Side-chain substitutions in a nanobody modelled against a UPF0223 family protein

The nanobody covered a surface near the N terminus of its target, a UPF0223 family protein from Lactobacillaceae, comprising a helical face and a neighboring short strand with its flanking loops. All structures and effects on binding were computational judgments of a predicted interface, not measurements.

Target sequence: MKKENNNYEYPIDYDWSTEEITNIIKFYNVIEEAYEGGVDKNKLLSAYNDFRKIVPMKMDQNNLSKRFETESGYSIYKVIKAAQGATIEYIKF

Starting nanobody (VHH) sequence: QVQLVESGGRLVQTGGSLRLSCAASGDTFSIGFVGWFRQAPGKEREFVAAILWSSGSKYYADSVAGRFTISRDNAKNTVALQMNSLKPEDTAIYYCAALGRDSTSGTMDYWGQGTQVTVSS

Predicted complex (target, then binder):
Amino acid sequence: MKKENNNYEYPIDYDWSTEEITNIIKFYNVIEEAYEGGVDKNKLLSAYNDFRKIVPMKMDQNNLSKRFETESGYSIYKVIKAAQGATIEYIKF
Amino acid sequence: QVQLVESGGRLVQTGGSLRLSCAASGDTFSIGFVGWFRQAPGKEREFVAAILWSSGSKYYADSVAGRFTISRDNAKNTVALQMNSLKPEDTAIYYCAALGRDSTSGTMDYWGQGTQVTVSS
């Protein structure tokens, strides 16, 4: 873990509905799980699919991923890439 | 199953402070994250803040960032919302809610009963 403090403050768009925010935070949580103890591949990819429905534009996805990595040190790209290419059911970084 | 009980809502003056508490019980090891939501009369329920159960990562709505602080006591399974610099627009019923770690739901799995916060001018 790159940061010495786990109290990260990630971007939340106040224009999102309660349901959208819930799914965005759920997605950030599974990325953190992949780094901090491992996560089921299908759980991770399901959360990613929900994230993409809420943030459909690639540029916006990239912007949020960059901000998330700046705060947490965790790469959404690497986690998703590993999950998409994995032949095993568990993703751990 | 998880049970959530909020407390601490009351009438306060503009500029004042208030601390809400949410006690979690039951299968608390299954919690992924806990959030605070609020609903003013005639408005949709809106997100306020969230904290991931395990990592302690925190999220805030822009309208409360810098004024509100969410925290968790790891030993006591309680989540607190410290609300400072309160404004009349913060008046609402505040709900504590939890999403299970393995939830497939697109909405929060468990909700408390709500606690009324009223900020007078």

Numbering ran sequentially along each chain, without an antibody numbering scheme. All substitutions were in the binder. Each candidate was made from, and compared with, the current lead, initially the starting nanobody.

(1) The model suggested that F33L+G56Y left affinity lower than before. Binder F33 in CDR1 had rested on target T22, I25 and K26, while G56 in CDR2 had only grazed target N6. The candidate could not be placed reliably, so a smaller hydrophobic contact and added bulk in CDR2 both remained possible causes.

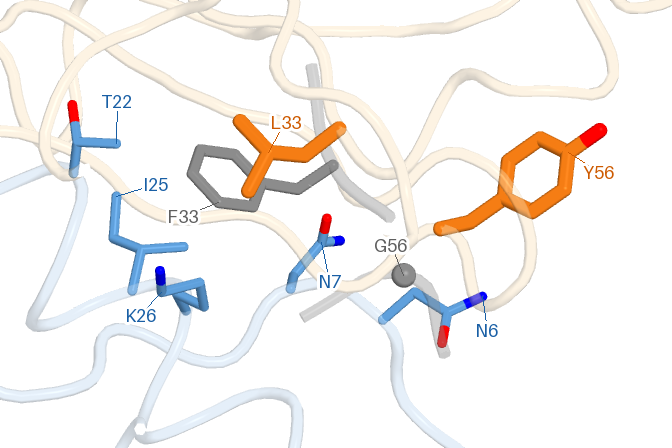
F33L+G56Y near target N6, N7, T22, I25 and K26, with old side chains gray, new ones orange and target residues blue. The close-ups each come from a single predicted structure, whose polar contacts are dashed; the discussion ignores those that don't recur across predictions.

(2) Given Y59E+G106Y, the model expected greatly diminished binding. Binder Y59 in CDR2 had lain against target Y10, I25 and Y28, whereas G106 in CDR3 had skimmed target E19, T22 and N23. No dependable pose emerged. A carboxylate among hydrophobic side chains was a plausible liability, although the new tyrosine may also have contributed.

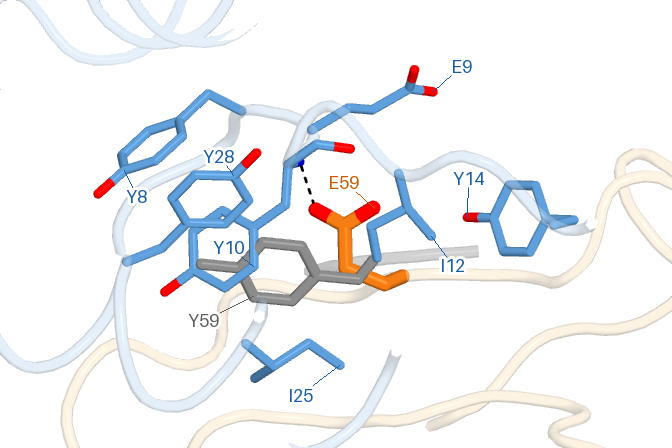
Y59E with target Y10, I12, I25, Y28 and nearby residues.

(3) The predicted interface for L52D+L99E was much poorer than that of the current lead. Binder L52 in CDR2 had contacted target N29, and L99 in CDR3 had contacted target T22 and K26. The binding geometry became uncertain, perhaps because acids are costly to strip of water where leucines had packed.

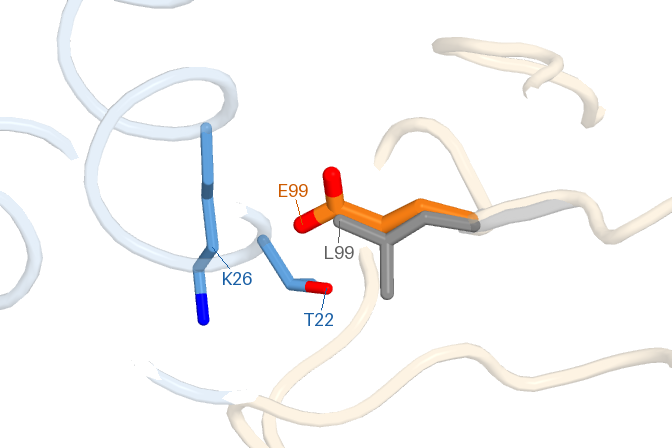
L99E, superimposed on the earlier design's pose, with target T22 and K26.

(4) Owing to G32V+L99Y, the modelled complex strengthened greatly, and this candidate became the current lead. Binder Y99 kept the leucine's partners, target T22 and K26, and V32 in CDR1, like the glycine, only brushed target N29. The broader ring may have covered the helix better. Binder K58 also gained backbone hydrogen bonding with target Y10, but neither substitution could be credited alone.

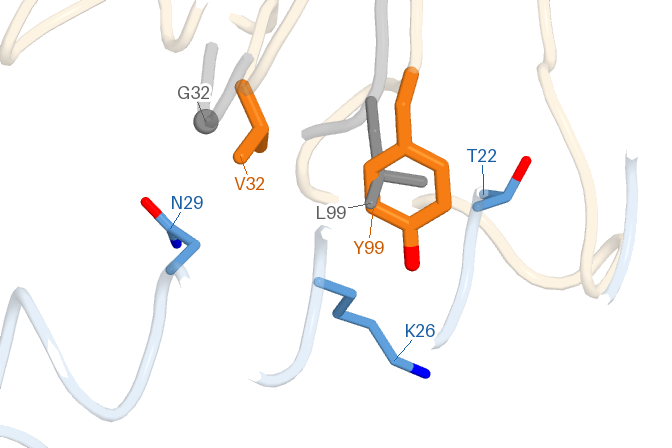
G32V+L99Y with target T22, K26 and N29.

(5) The computational call for Y59M+G106R was that binding went up, and both were carried forward. Binder M59 retained packing on target Y10, I12 and I25, giving up the tyrosine's contacts with Y8 and Y28. Binder R106 preserved the backbone hydrogen bond to target N23 and added packing on E19 and salt bridges to E19 and D50. Either a flexible hydrophobic chain or fuller contact with the acidic patch could have helped.

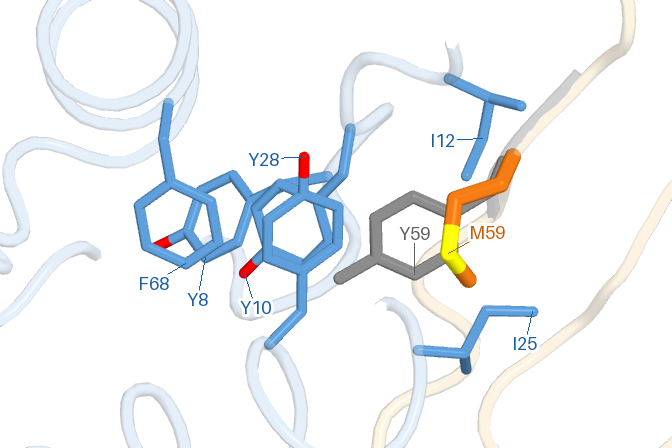
Y59M with target Y8, Y10, I12, I25 and Y28.

(6) With S55F+M108Q, the nanobody was predicted to be a poorer binder than the current lead. In CDR2, F55 exchanged the serine's hydrogen bond to target E32 for packing against E32 and E36. In CDR3, Q108 hydrogen-bonded to target T22, where methionine had packed. A ring beside carboxylates and an amide replacing nonpolar contact may each have been unfavorable.

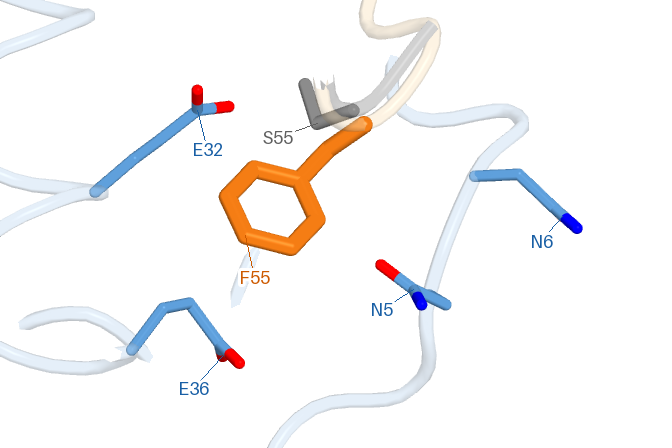
S55F with target N5, N6, E32 and E36.

(7) The model suggested that G56N+K58I raised affinity, making this candidate the current lead. Binder N56 formed a backbone hydrogen bond to target N7, which glycine had scarcely reached. Binder I58 in CDR2 lost the lysine's hydrogen bond to N7 but kept the backbone pairing with target Y8 and Y10 and packed on E9. Isoleucine's preference for extended conformations may have steadied this pairing.

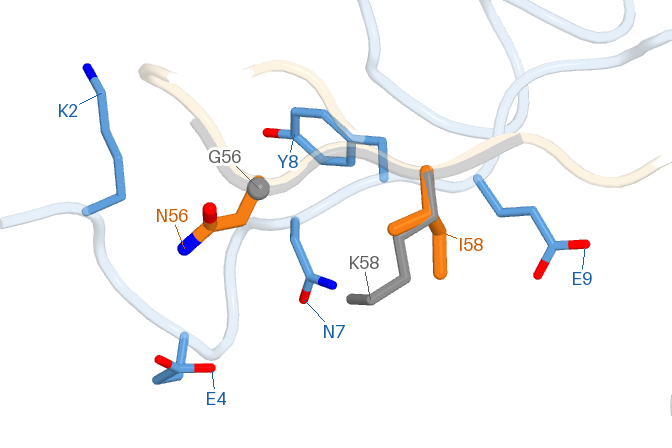
G56N+K58I with target N7, Y8, E9 and nearby residues.

(8) Given M59V+Y99D, the model expected much weaker binding. Binder V59 still touched target Y10, I12 and I25 but fell short of Y28, which methionine reached in the current lead. Binder D99 traded the ring's packing on target T22 and K26 for a salt bridge to K26. The ion pair apparently did not repay the nonpolar contact lost across the two sites.

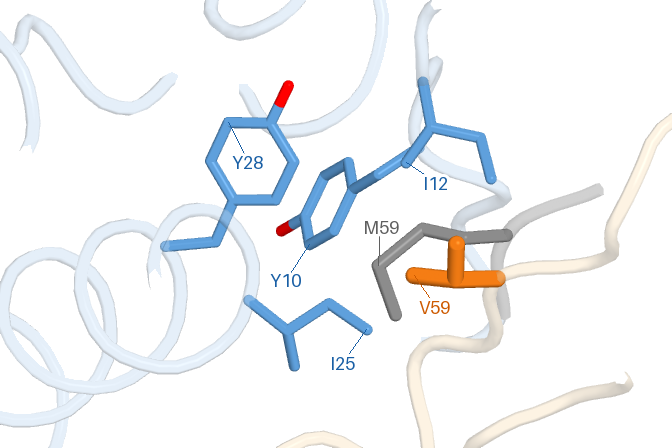
M59V with target Y10, I12, I25 and Y28.

(9) For S55N+T107Y, the predicted interface was worse than that of the current lead. Binder N55 hydrogen-bonded to target E36 as well as the serine's partner, E32. In CDR3, Y107 packed on and hydrogen-bonded to target E19, which threonine had hardly touched. These gains did not explain the decline, although binder framework residues F37 and W111 lost contact with target I21 and T18, respectively.

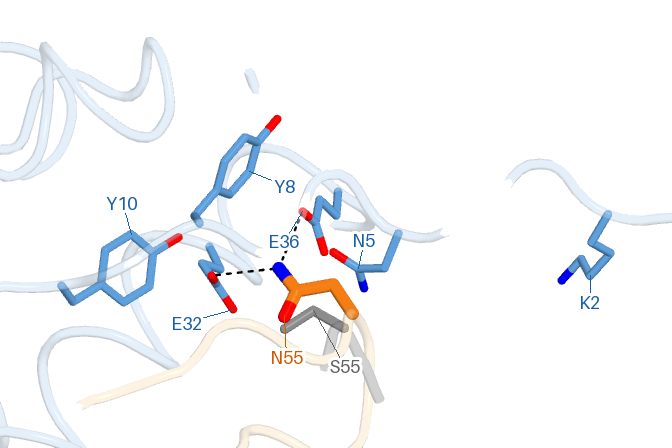
S55N with target E32, E36 and nearby residues.

(10) With M59Y+R106G, the modelled complex weakened sharply. These reversions undid candidate 5. Binder Y59 contacted target Y10, I25 and Y28 but missed I12, while G106 kept only the backbone hydrogen bond to target N23, losing the packing on E19 and both salt bridges. The result supported the earlier pair without separating its members.

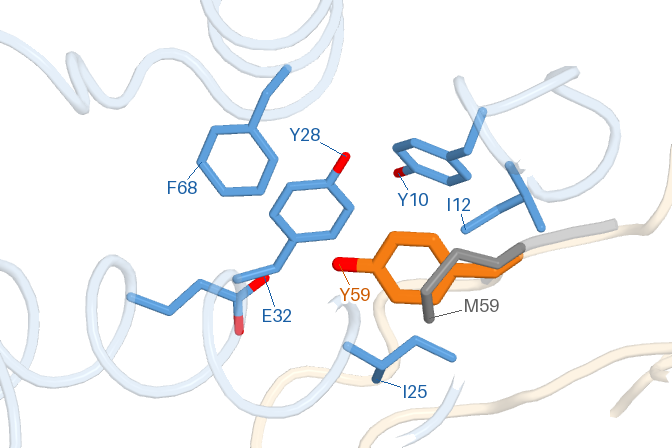
M59Y with target Y10, I12, I25, Y28 and nearby residues.

(11) The computed call for S55G+I58E was a steep fall in binding. Binder G55 lost the hydrogen bond to target E32 and made no lasting contact. Binder E58 kept backbone pairing with target Y8 but lost that with Y10, along with the packing on E9. An acid beside E9 may have loosened the strand pairing, compounding the missing hydroxyl.

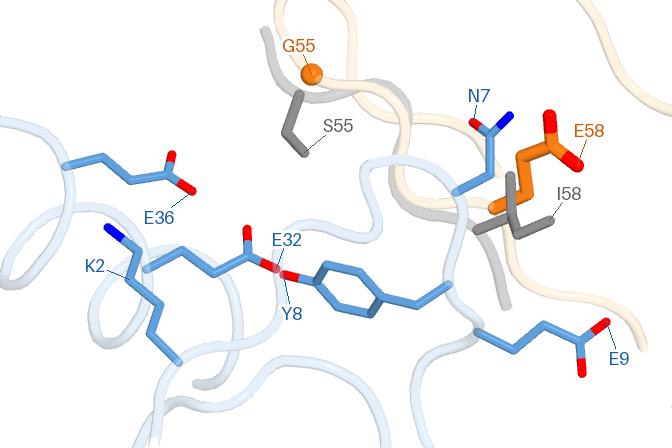
S55G+I58E with target Y8, E9, E32 and nearby residues.

(12) V32G+S57P gave a predicted binder far poorer than the current lead. Binder G32 merely grazed target N29, on which valine by then packed. In CDR2, P57 kept the serine's packing on target Y8 and Y10 but touched E32 without hydrogen-bonding to it. Proline lacks both a hydroxyl and a backbone NH, and may have strained the segment beside the paired strand.

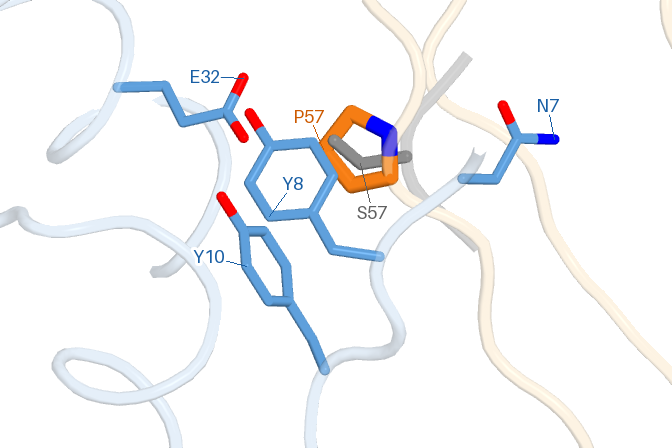
S57P with target N7, Y8, Y10 and E32.

(13) The model suggested that V32L+S54Y left affinity far lower. Despite its size, binder L32 made less contact with target N29 than valine had. In CDR2, Y54 found no stable partner, whereas serine had brushed target K2. Binder S55 also lost its hydrogen bond to target E32, suggesting that the added bulk disturbed neighboring contacts.

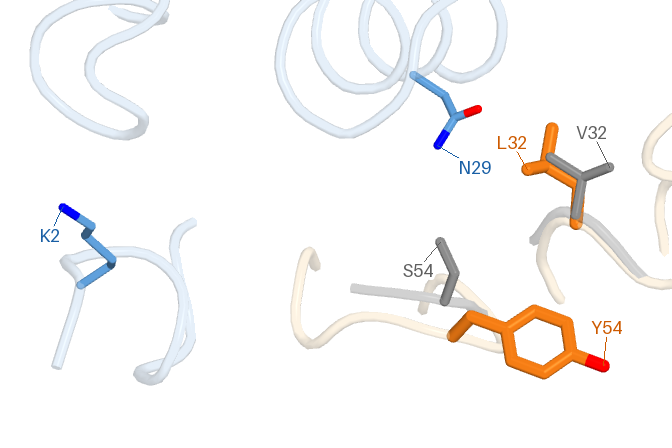
V32L+S54Y with target K2 and N29.

(14) Given V32G+R106P, the model expected essentially unaltered binding, and the current lead was retained. Binder G32 again slackened the contact with target N29. Binder P106 lost both salt bridges but kept the packing on target E19 and the backbone hydrogen bond to N23. Unless the changes offset each other, neither valine nor the arginine's charge was essential, pointing to S57P as the main liability in candidate 12.

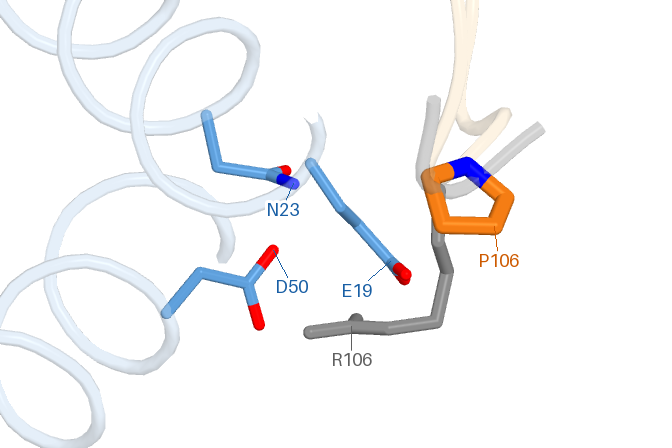
R106P with target E19, N23 and D50.

(15) The predicted interface for S55E+S57T was far worse than that of the current lead. Binder E55 replaced the hydrogen bond to target E32 with a salt bridge to K2, but sat close to the negative charges of E32 and E36. Binder T57 kept its hydrogen bond to target E32 and packing on Y10, losing the packing on Y8. Charge repulsion was a plausible cause, though not an isolated one.

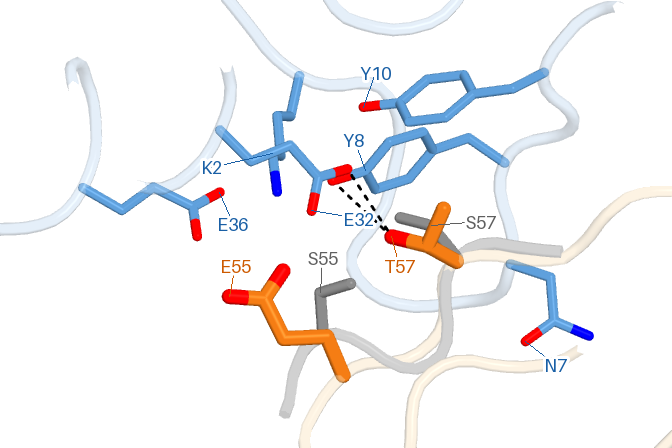
S55E+S57T with target K2, Y8, Y10, E32 and E36.

(16) Owing to Y99D+M108Q, the modelled complex weakened greatly. Binder D99 contacted target K26 and formed a salt bridge with it but left T22, while Q108 hydrogen-bonded to T22 instead of packing on it. The nanobody shifted, and its framework residues F37 and F47 lost target I21 and I25, respectively. As in candidate 8, polar contacts seemed a poor exchange for covering the helix.

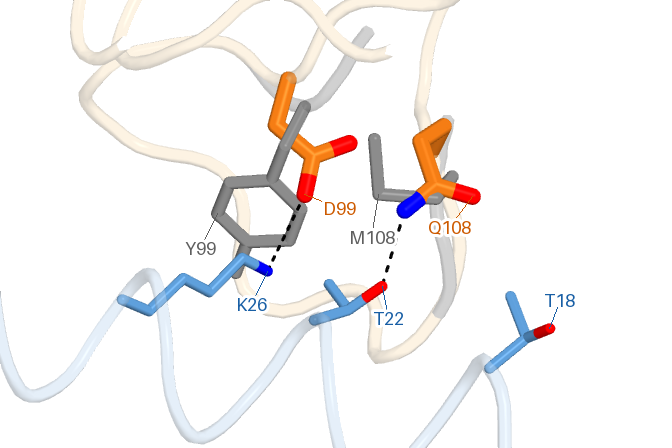
Y99D+M108Q with target T18, T22 and K26.

(17) The computational call for F33P+S57A was that binding dropped sharply. Binder P33 made no persistent contact, whereas phenylalanine had covered target T22 and I25. Binder A57 still packed on target Y8 and Y10 but could not hydrogen-bond to E32. The pose moved, and binder Y99 lost target T22. Losing either the ring or the hydroxyl could have been responsible.

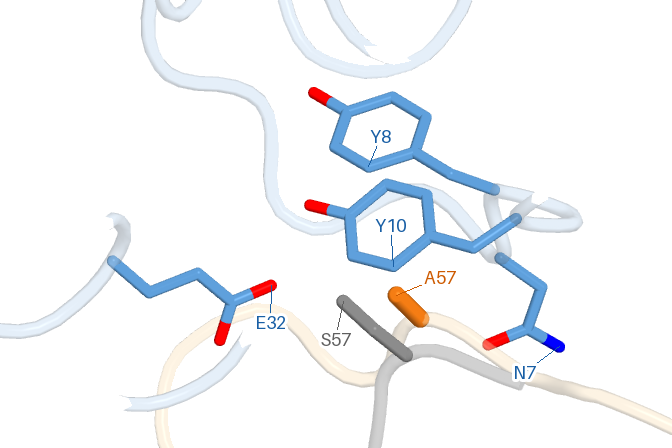
S57A with target N7, Y8, Y10 and E32.

Candidate 7 was the best overall, carrying G32V+G56N+K58I+Y59M+L99Y+G106R. Its interface was modelled with confidence, and its predicted binding was far better than that of the starting nanobody.

Final nanobody sequence: QVQLVESGGRLVQTGGSLRLSCAASGDTFSIVFVGWFRQAPGKEREFVAAILWSSNSIMYADSVAGRFTISRDNAKNTVALQMNSLKPEDTAIYYCAAYGRDSTSRTMDYWGQGTQVTVSS

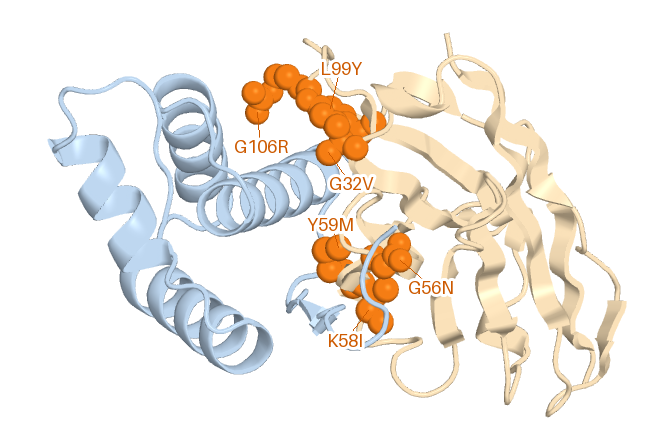
The final complex, with the target pale blue, the binder pale orange and side chains that differ from the start as orange spheres.

Because substitutions came in pairs, preferences at single positions remained inferences. The predictions favored broad hydrophobic or aromatic coverage of the target helix at T18, I21, T22, I25 and K26, supplied by binder F33, Y99 and M108 and by framework F37, F47 and W111. They also favored a long, flexible nonpolar residue at binder 59, against target Y10, I12, I25 and Y28.

Along the target strand, the favored arrangement was backbone pairing with Y8 and Y10 through binder I58, with N56 bonding to target N7. Small hydroxyl side chains at binder 55 and 57 suited target E32, and every candidate replacing either serine fared worse. At binder 106, arginine or proline packing on target E19 appeared acceptable, with salt bridges seemingly optional.

The predictions disfavored candidates with acids at binder 52, 55, 58, 59 or 99, even when a salt bridge formed, as well as those with glutamine at 108, proline at 57, loss of the ring at 33, or new aromatic bulk at 54 to 56 or at 107.